A histidine on a helix of the lipooligosaccharide biosynthesis protein lex-1, from Pasteurellaceae, lay at the centre of the site, where heavy- and light-chain loops of a 223-residue antibody Fv met. All structures and binding changes described here were computed, and none was measured in the laboratory.

Target sequence: MNNYVISLTSAQERRKHIEAEFGKQNIPFQFFDAITPDLIKEKAKAFNIDISNTNLTKGEIACALSHIALWHLAKQQNLDYICIFEDDIYLGNNAFELLKTNYIPENTHIVKLETLPFDRINRFNKTEKYILNRRLFKLNSRHVGTAGYILTNKGAEFLINILKTLNIPIDDLILMNI

Starting design: VH: EVQLVESGGGLVQPGGSLRLSCAASGFSISKYFVSWVRQAPGKGLEWVSVIASYGFRGYADSVKGRFTISRHNSKNTLYLQMNSLRAEDTAVYYCARIARGFDVWGQGTTVTVSS VL: DIVMTQSPSFLSASVGDRVTITCRASQGVSIVLAWYQQKPGKAPKLLIYAASNLASGVPSRFSGSGSGTEFTLTISSLQPEDFATYYCQQIFILFDFTFGQGTKLEIK

Structure prediction before any mutation:
């Protein structure tokens, strides 16, 4: 699995947290230096995203563009799978198994990964299959907050091709309708 | 067996135009990112432009607005349209395939911009 | 724009020596960094991809390491055919695939 954690270079405490969380389970990962709000105009243009009429804050736009950058990276590097996290997540005891790809059905393109704050576990009990153009894959629990998600190469291409504007936070987009 | 062969280089005056071609064999150009890279005489490598397998295009700041990358999938050929040429565009132009790195390169074609 | 800075720009060494070339990125590029060898009058050749992986047909005396902003190419025992110019390149910042300025390796 190609694991990327989106984090600001200045967020040293969050980076230490991630190093501890992934280190406890010996899970390899890479940081992606989060796009900063001062770069949103340049990056949106590069990714062909219209931000001229959005209600999102500059921080929300920058966060979305960081995710979009990793979708393009998955295509450019010909990755079969990419897993994308933000730097405020906690990994459950089963995270190592859920970051393997052997359980992912062949027509599955997006796998959502959730953490349950109350259970303090990352619940990946099951994934629902989606036809690429209809629904997101869901964890067993209804919703607890998105810890991360896995994309196939085709899943990354699908998201790149459908996303032309940023009108909702990227977490809501991944959770609700892709 | 996998090859890239550039052509279309030559001598051109400042302000002129030139179109470079890069013929691919042994793989489908539509399935990879493909790029132009140039090297001025005695200088280092400079990335020029890229076209993604899904059609997105990128350009170095030094060529934006003047150069256009394109491809013809049925001819398996990459192109670079160079307009408003300047003396500093004088270089050997390589095409390259991108996989995990720039793993396949052509032999290069020379562009000379001189009055 | 991202800047890739190589050190040294010029290096002279003897056959059998261990040679180290460094590459620094002005912003984080993860492990998505490649190394190339170029001999005079020839196209560049991919040596290392993803910071540490040898490309097909590259001798095991070549190795790469690093992540984020600091990267190293090492030749463990220099051979006469290793006389060349070496380039790092980041391919992490999409649509801005920057090369380092190069390191010319001369063999004594």
């Amino acid at each position: 699995m190609n694991n990327y954690v989106i984090s600001l270079t200045s967020a040293q405490e969050r980076r230490k947290h991630i190093e501890a969380e992934f280190g406890k389970q010996n899970i390899p990962f890479q940081f992606f230096d989060a796009i900063t709000p001062d770069l949103i105009k340049e990056k949106a243009k590069a990714f062909n995203i219209d931000i001229s009429n959005t209600n999102l804050t500059k921080g929300e736009i920058a966060c979305a563009l960081s995710h979009i950058a990793l979708w393009h990276l998955a295509k450019q590097q010909n990755l079969d799978y990419i897993c994308i996290f933000e730097d405020d997540i906690y990994l459950g005891n089963n995270a190592f198994e859920l970051l393997k790809t052997n359980y992912i059905p062949e027509n599955t393109h997006i796998v959502k990964l959730e953490t349950l704050p109350f259970d303090r576990i990352n619940r990946f009990n099951k994934t629902e299959k989606y036809i690429l153009n209809r629904r997101l894959f869901k964890l067993n629990s209804r919703h607890v907050g998105t810890a991360g998600y896995i994309l196939t190469n085709k899943g990354a291409e699908f998201l790149i091709n459908i996303l032309k504007t940023l009108n909702i936070p990227i977490d809501d987009l991944i959770l609700m309708n892709i | 067996e996998v090859q890239l062969v550039e052509s279309g280089g030559g001598l051109v005056q400042p302000g002129g135009s030139l179109r470079l071609s890069c013929a691919a064999s042994g793989f489908s150009i539509s399935k990879y990112f493909v790029s132009w890279v140039r090297q001025a005489p005695g200088k280092g490598l400079e990335w020029v432009s890229v076209i993604a397998s899904y059609g997105f295009r990128g350009y170095a700041d030094s060529v934006k607005g003047r150069f256009t990358i394109s491809r013809h999938n049925s001819k398996n050929t990459l192109y670079l349209q160079m307009n408003s040429l300047r003396a500093e565009d004088t270089a050997v132009y390589y095409c390259a395939r991108i996989a995990r790195g720039f793993d396949v390169w052509g032999q290069g074609t020379t562009v000379t911009v001189s009055s | 724009d991202i800047v890739m800075t190589q050190s040294p720009s010029f290096l002279s060494a003897s056959v059998g020596d261990r040679v180290t070339i460094t590459c620094r990125a002005s912003q984080g590029v993860s492990i998505v960094l490649a190394w190339y060898q170029q001999k005079p009058g020839k196209a560049p050749k991919l040596l290392i991809y993803a910071a540490s992986n040898l490309a097909s047909g590259v001798p095991s005396r070549f190795s790469g390491s690093g992540s984020g902003t600091e990267f190293t190419l090492t030749i463990s025992s220099l051979q006469p055919e290793d006389f060349a110019t070496y380039y790092c390149q980041q391919i992490f910042i999409l649509f801005d695939f920057t090369f380092g300025q190069g390191t010319k390796l001369e063999i004594k």

Binder residues carry the prefix H: or L: for the heavy or light chain, and target residues have no prefix. Numbering is sequential along each chain and follows no antibody scheme.

Trial 1 applied H:Y54F/H:I98M/L:S30G to the starting design. H:Y54, in CDR-H2, had hydrogen-bonded to H72 and rested against H72, K75 and I160. H:I98 had only grazed Q76 and N78, and L:S30 had brushed Y4, Q30 and F31. The binder with these swaps was predicted to underperform the starting design by a wide margin. It could not be placed reliably on the target. Phenylalanine lacks the hydroxyl for a hydrogen bond to H72, a plausible cause that was not isolated.

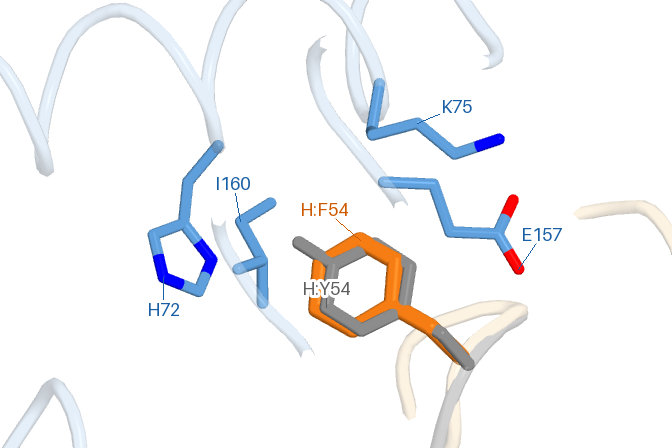
H:Y54F laid onto the earlier pose near H72, K75, E157 and I160, with the old side chain gray, the new one orange and target residues blue. Here and below, any dashes link polar atoms that lie close in one sampled model; the text counts only contacts that most of the models share.

Trial 2 introduced L:V32S/L:L94V. L:V32, in CDR-L1, had contacted L73 and Q77, while L:L94, in CDR-L3, had covered A69, H72, L73 and Q76. When the pair was introduced, the modelled complex was about as tight as before, and the starting sequence remained the working design. The serine hydrogen-bonded to Q77, and the valine kept all but the A69 contact. New interactions, including a bond from L:S30 to Q30, may have offset the reduced packing.

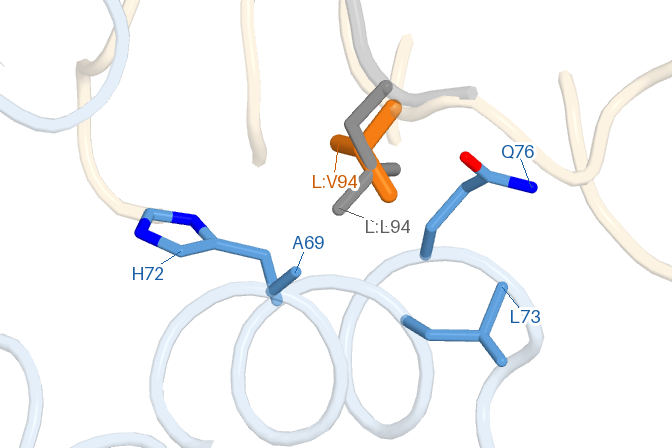
L:L94V beside A69, H72, L73 and Q76.

Trial 3, L:I31K/L:V32K, replaced an isoleucine lying against Q30 and the valine beside L73 and Q77. With both lysines in place, the binder appeared in the prediction to fall far below the working design. No dependable pose emerged. Adjacent long, charged side chains probably suited the partly nonpolar surface around L73 poorly.

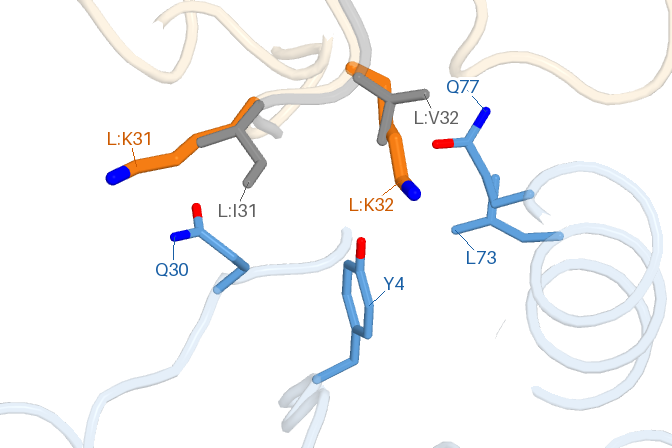
L:I31K/L:V32K laid onto the earlier pose near Y4, Q30, L73 and Q77.

Trial 4 combined H:S53D/L:I93V/L:F97Y. H:S53 and L:I93 had made only glancing contact with K75 and K43, respectively, and L:F97 had leaned on Q76. This binder was predicted to outbind the working design and replaced it. H:D53 formed a salt bridge with K75, despite the nearby negative charge of E157. L:Y97 kept its packing and added a hydrogen bond to Q76, which also gained a backbone bond from L:I91. L:V93 stayed peripheral. The new polar pairings probably explained the gain, although their shares could not be separated.

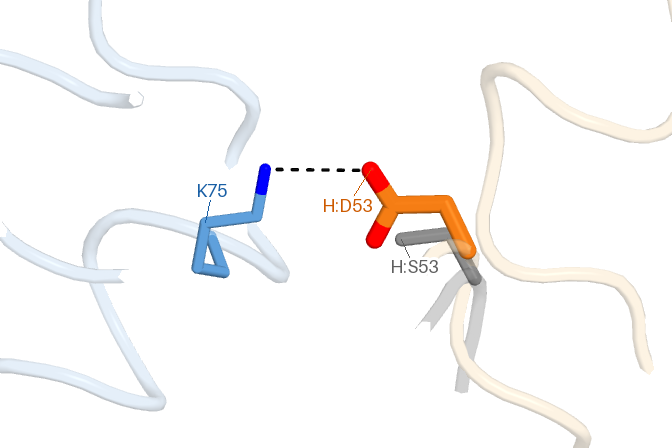
H:S53D beside K75.

Trial 5 tested H:Y54V/L:F92R. The tyrosine had bonded to H72 and now also lay against K75, E157 and I160, while L:F92 had met target F32 and L73. When these swaps were introduced, the computed complex was much weaker. Its geometry was too uncertain to assign contacts. Removing aromatic rings from both chains, and bringing a charge to a hydrophobic patch, could each have contributed.

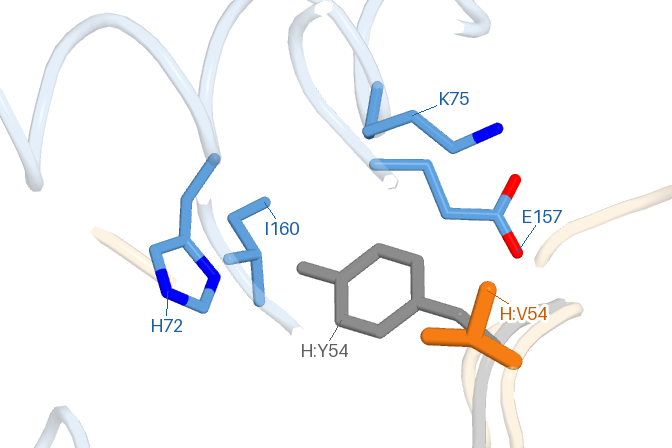
H:Y54V laid onto the earlier pose near H72, K75, E157 and I160.

Trial 6, H:Y54S/L:I31H, changed the same H72-bonded tyrosine and the isoleucine against Q30. With these in place, the modelled binder appeared to underperform the working design. H:S54 held no consistent target contact, and L:H31 only skimmed Q30. Serine retains a hydroxyl but was presumably too short to reach H72 or replace the ring's packing.

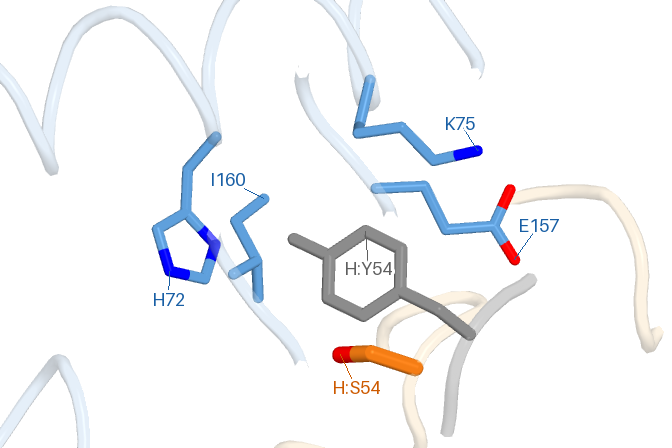
H:Y54S with H72, K75, E157 and I160.

Trial 7 introduced L:V32F/L:I91L. The valine had touched L73 and Q77, and the isoleucine had bonded to Q76 through its backbone. The binder with this pair was predicted to outbind the working design, and both swaps were carried forward. L:F32 lay against target Y4, F32 and L73, while L:L91 preserved the backbone bond. Elsewhere, H:Y32 gained a hydrogen bond to N78, as did H:R100 to N2. The ring's reach into an aromatic patch seemed the likeliest benefit, but it was not tested alone.

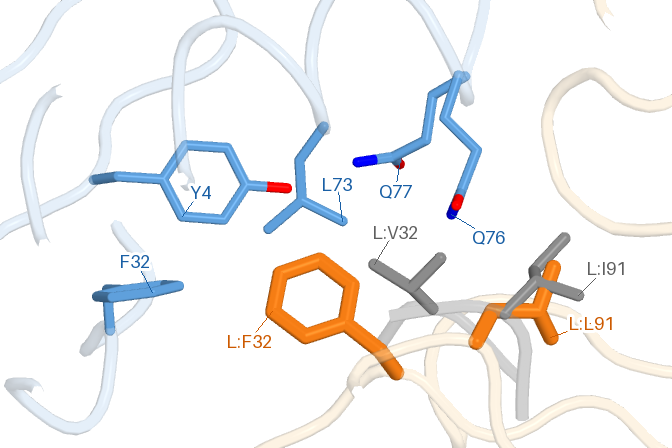
L:V32F/L:I91L with target Y4, F32, L73, Q76 and Q77.

Trial 8, H:Y32N/H:Y54N, replaced the tyrosines that had packed against and bonded to N78 and H72, respectively. When the asparagines were introduced, the predicted complex was far weaker. Neither kept a stable contact, and the binder shifted, separating H:F33 from K75 and H:R100 from N2. The short amides probably could not span the distances that the tyrosines had bridged.

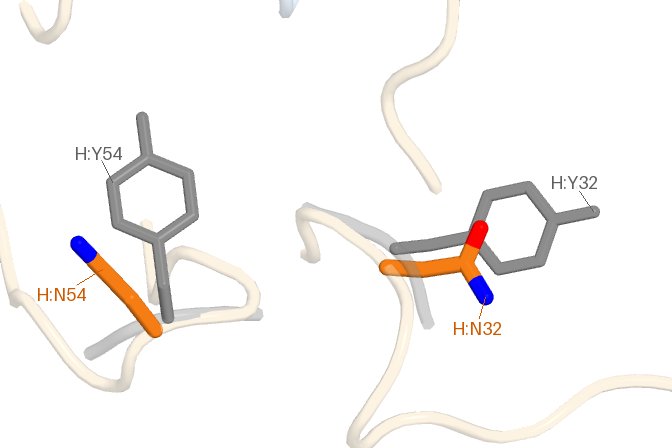
H:Y32N/H:Y54N, with the old binder laid onto the new pose.

Trial 9 tested H:F56Y/L:I31V. H:F56 had sat against F47, N48 and H72, and L:I31 against Q30. With these swaps in place, the binder appeared by computation to trail the working design badly. H:Y56 lay against K45 and A46 instead, L:V31 lost steady contact, and H:Y54 came away from K75 and E157. The added hydroxyl may have fitted poorly near F47 and displaced the loop, though the shorter light-chain residue could also have mattered.

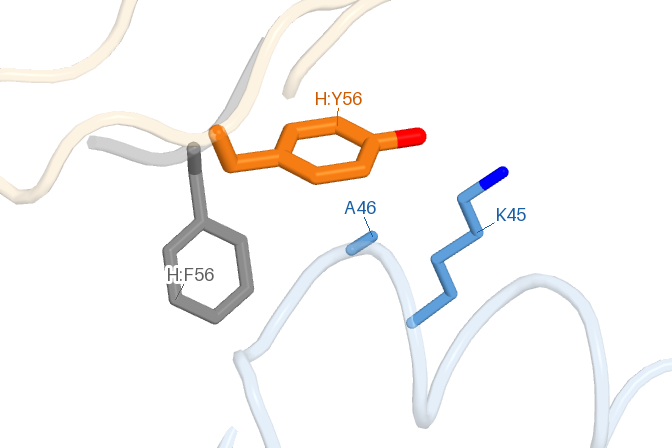
H:F56Y near K45 and A46, with the old binder laid onto the new pose.

Trial 10, L:F32Y/L:Y97Q, altered the ring against target Y4, F32 and L73 and the tyrosine bonded to Q76. The resulting binder was predicted to underperform the working design severely. No trustworthy placement was obtained. Burial of a hydroxyl in the hydrophobic patch and loss of the ring over Q76 were both possible causes.

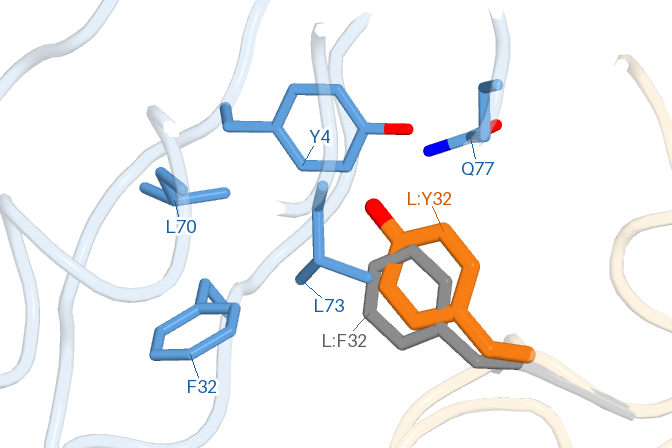
L:F32Y laid onto the earlier pose near target Y4, F32, L70, L73 and Q77.

Trial 11, H:D53N/L:F32M, exchanged the aspartate paired with K75 and the same ring over Y4, F32 and L73. When both were introduced, the modelled complex was much weaker. H:N53 scarcely reached K75. L:M32 retained Y4 and L73 but missed target F32, and L:L94 lost contact with L73. The lost salt bridge, the thinner hydrophobic packing or both probably accounted for the decline.

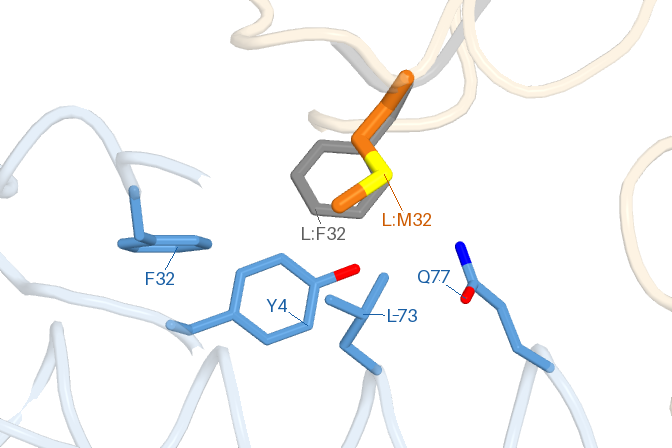
L:F32M with target Y4, F32, L73 and Q77.

Trial 12 introduced H:A99D/L:L91D. H:A99, in CDR-H3, had lightly touched Q76 and Q77, and L:L91 had made the backbone bond to Q76. With the aspartates in place, the binder appeared in the model to underperform the working design. H:D99 bonded to N78, and L:D91 made backbone bonds to Q76 and Q77, but H:Y32 lost N78 and H:R100 lost its bond to N2. The new bonds may have merely substituted for existing ones while adding the cost of stripping water from carboxylates.

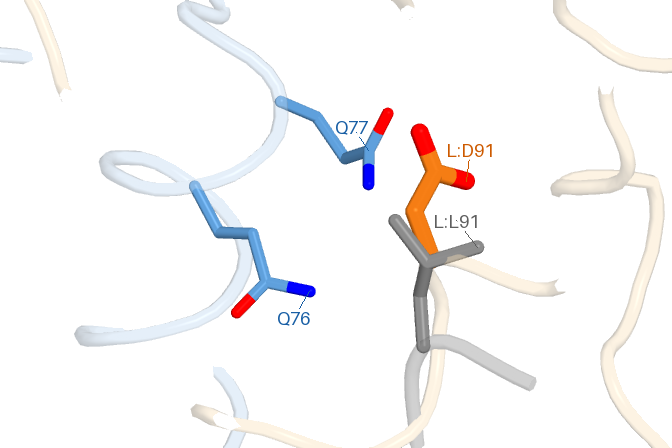
L:L91D beside Q76 and Q77.

Trial 13 combined H:D53N/L:S30D. The aspartate had formed the K75 salt bridge, while the serine had bonded to the F31 backbone and rested on D33. The binder with these swaps was predicted to roughly match the working design, which was retained. H:N53 again only grazed K75, and L:D30 bonded to the backbone of D33, close to that residue's like charge. Either the salt bridge contributed little, or new contacts, including H:F56 against I160, compensated for its loss.

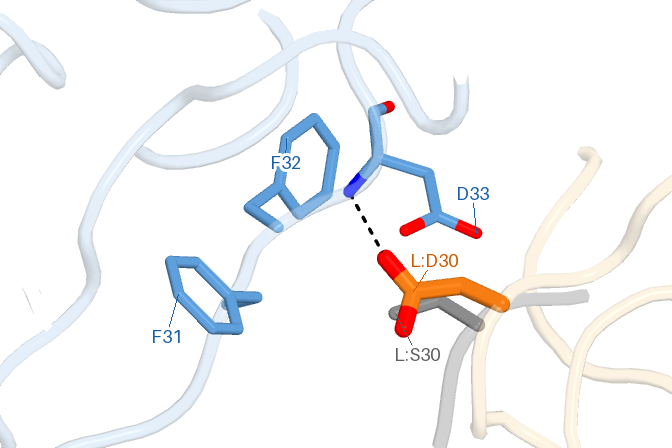
L:S30D with target F31, F32 and D33.

Trial 14, L:S30N/L:I31N, changed the serine beside F31 and D33 and the isoleucine against Q30. When this pair was introduced, the predicted complex was tighter, and both swaps were kept. L:N30 lay against target F32 and D33 and bonded to the D33 backbone, while L:N31 hydrogen-bonded to Q30. L:F32 gave up its contact with target F32. Neutral amides probably suited this strand because they offered hydrogen bonds without repelling D33.

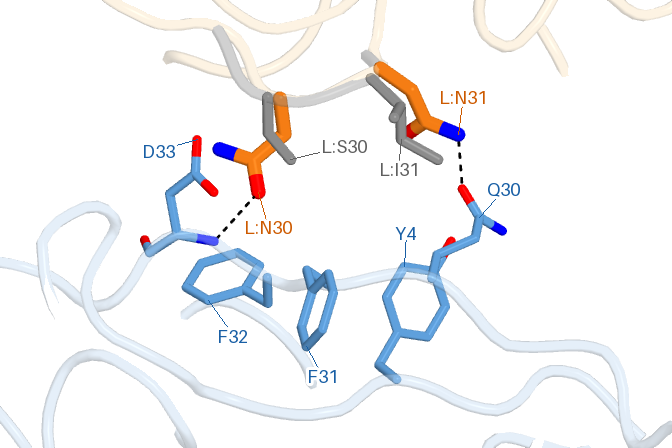
L:S30N/L:I31N with target Y4, Q30, F31, F32 and D33.

The best design came from trial 14 and carried H:S53D/L:S30N/L:I31N/L:V32F/L:I91L/L:I93V/L:F97Y. It was predicted to bind far better than the start, with a confidently modelled interface.

Final design: VH: EVQLVESGGGLVQPGGSLRLSCAASGFSISKYFVSWVRQAPGKGLEWVSVIADYGFRGYADSVKGRFTISRHNSKNTLYLQMNSLRAEDTAVYYCARIARGFDVWGQGTTVTVSS VL: DIVMTQSPSFLSASVGDRVTITCRASQGVNNFLAWYQQKPGKAPKLLIYAASNLASGVPSRFSGSGSGTEFTLTISSLQPEDFATYYCQQLFVLFDYTFGQGTKLEIK

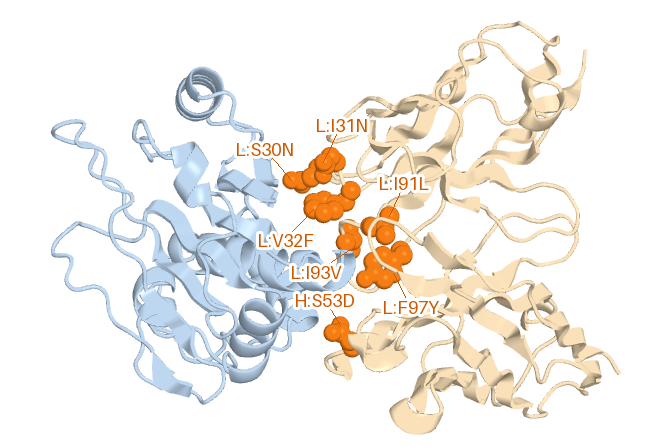
The whole final complex, with the target pale blue, the binder pale orange and side chains that differ from the start as orange spheres.

Overall, the predictions favored aromatic packing bordered by well-placed polar groups, although no swap was tested singly. On the heavy chain, this meant tyrosine at H:54 for H72, tyrosine at H:32 for N78, phenylalanine at H:56 against F47, and the unvaried H:F33 over K75 and Q76. Aspartate at H:53 complemented K75 but did not appear essential. On the light chain, the favored set was phenylalanine at L:32 and L:92 for the patch formed by target Y4, F32 and L73, an aliphatic residue at L:94, tyrosine at L:97 with the L:91 backbone for Q76, and neutral amides at L:30 and L:31 along the strand. The changes to avoid, judging by the combinations with weaker predicted binding, were replacement of H:Y54, positive charge at L:31, L:32 or L:92, aspartates at H:99 and L:91, and an added hydroxyl on the ring at H:56 or L:32.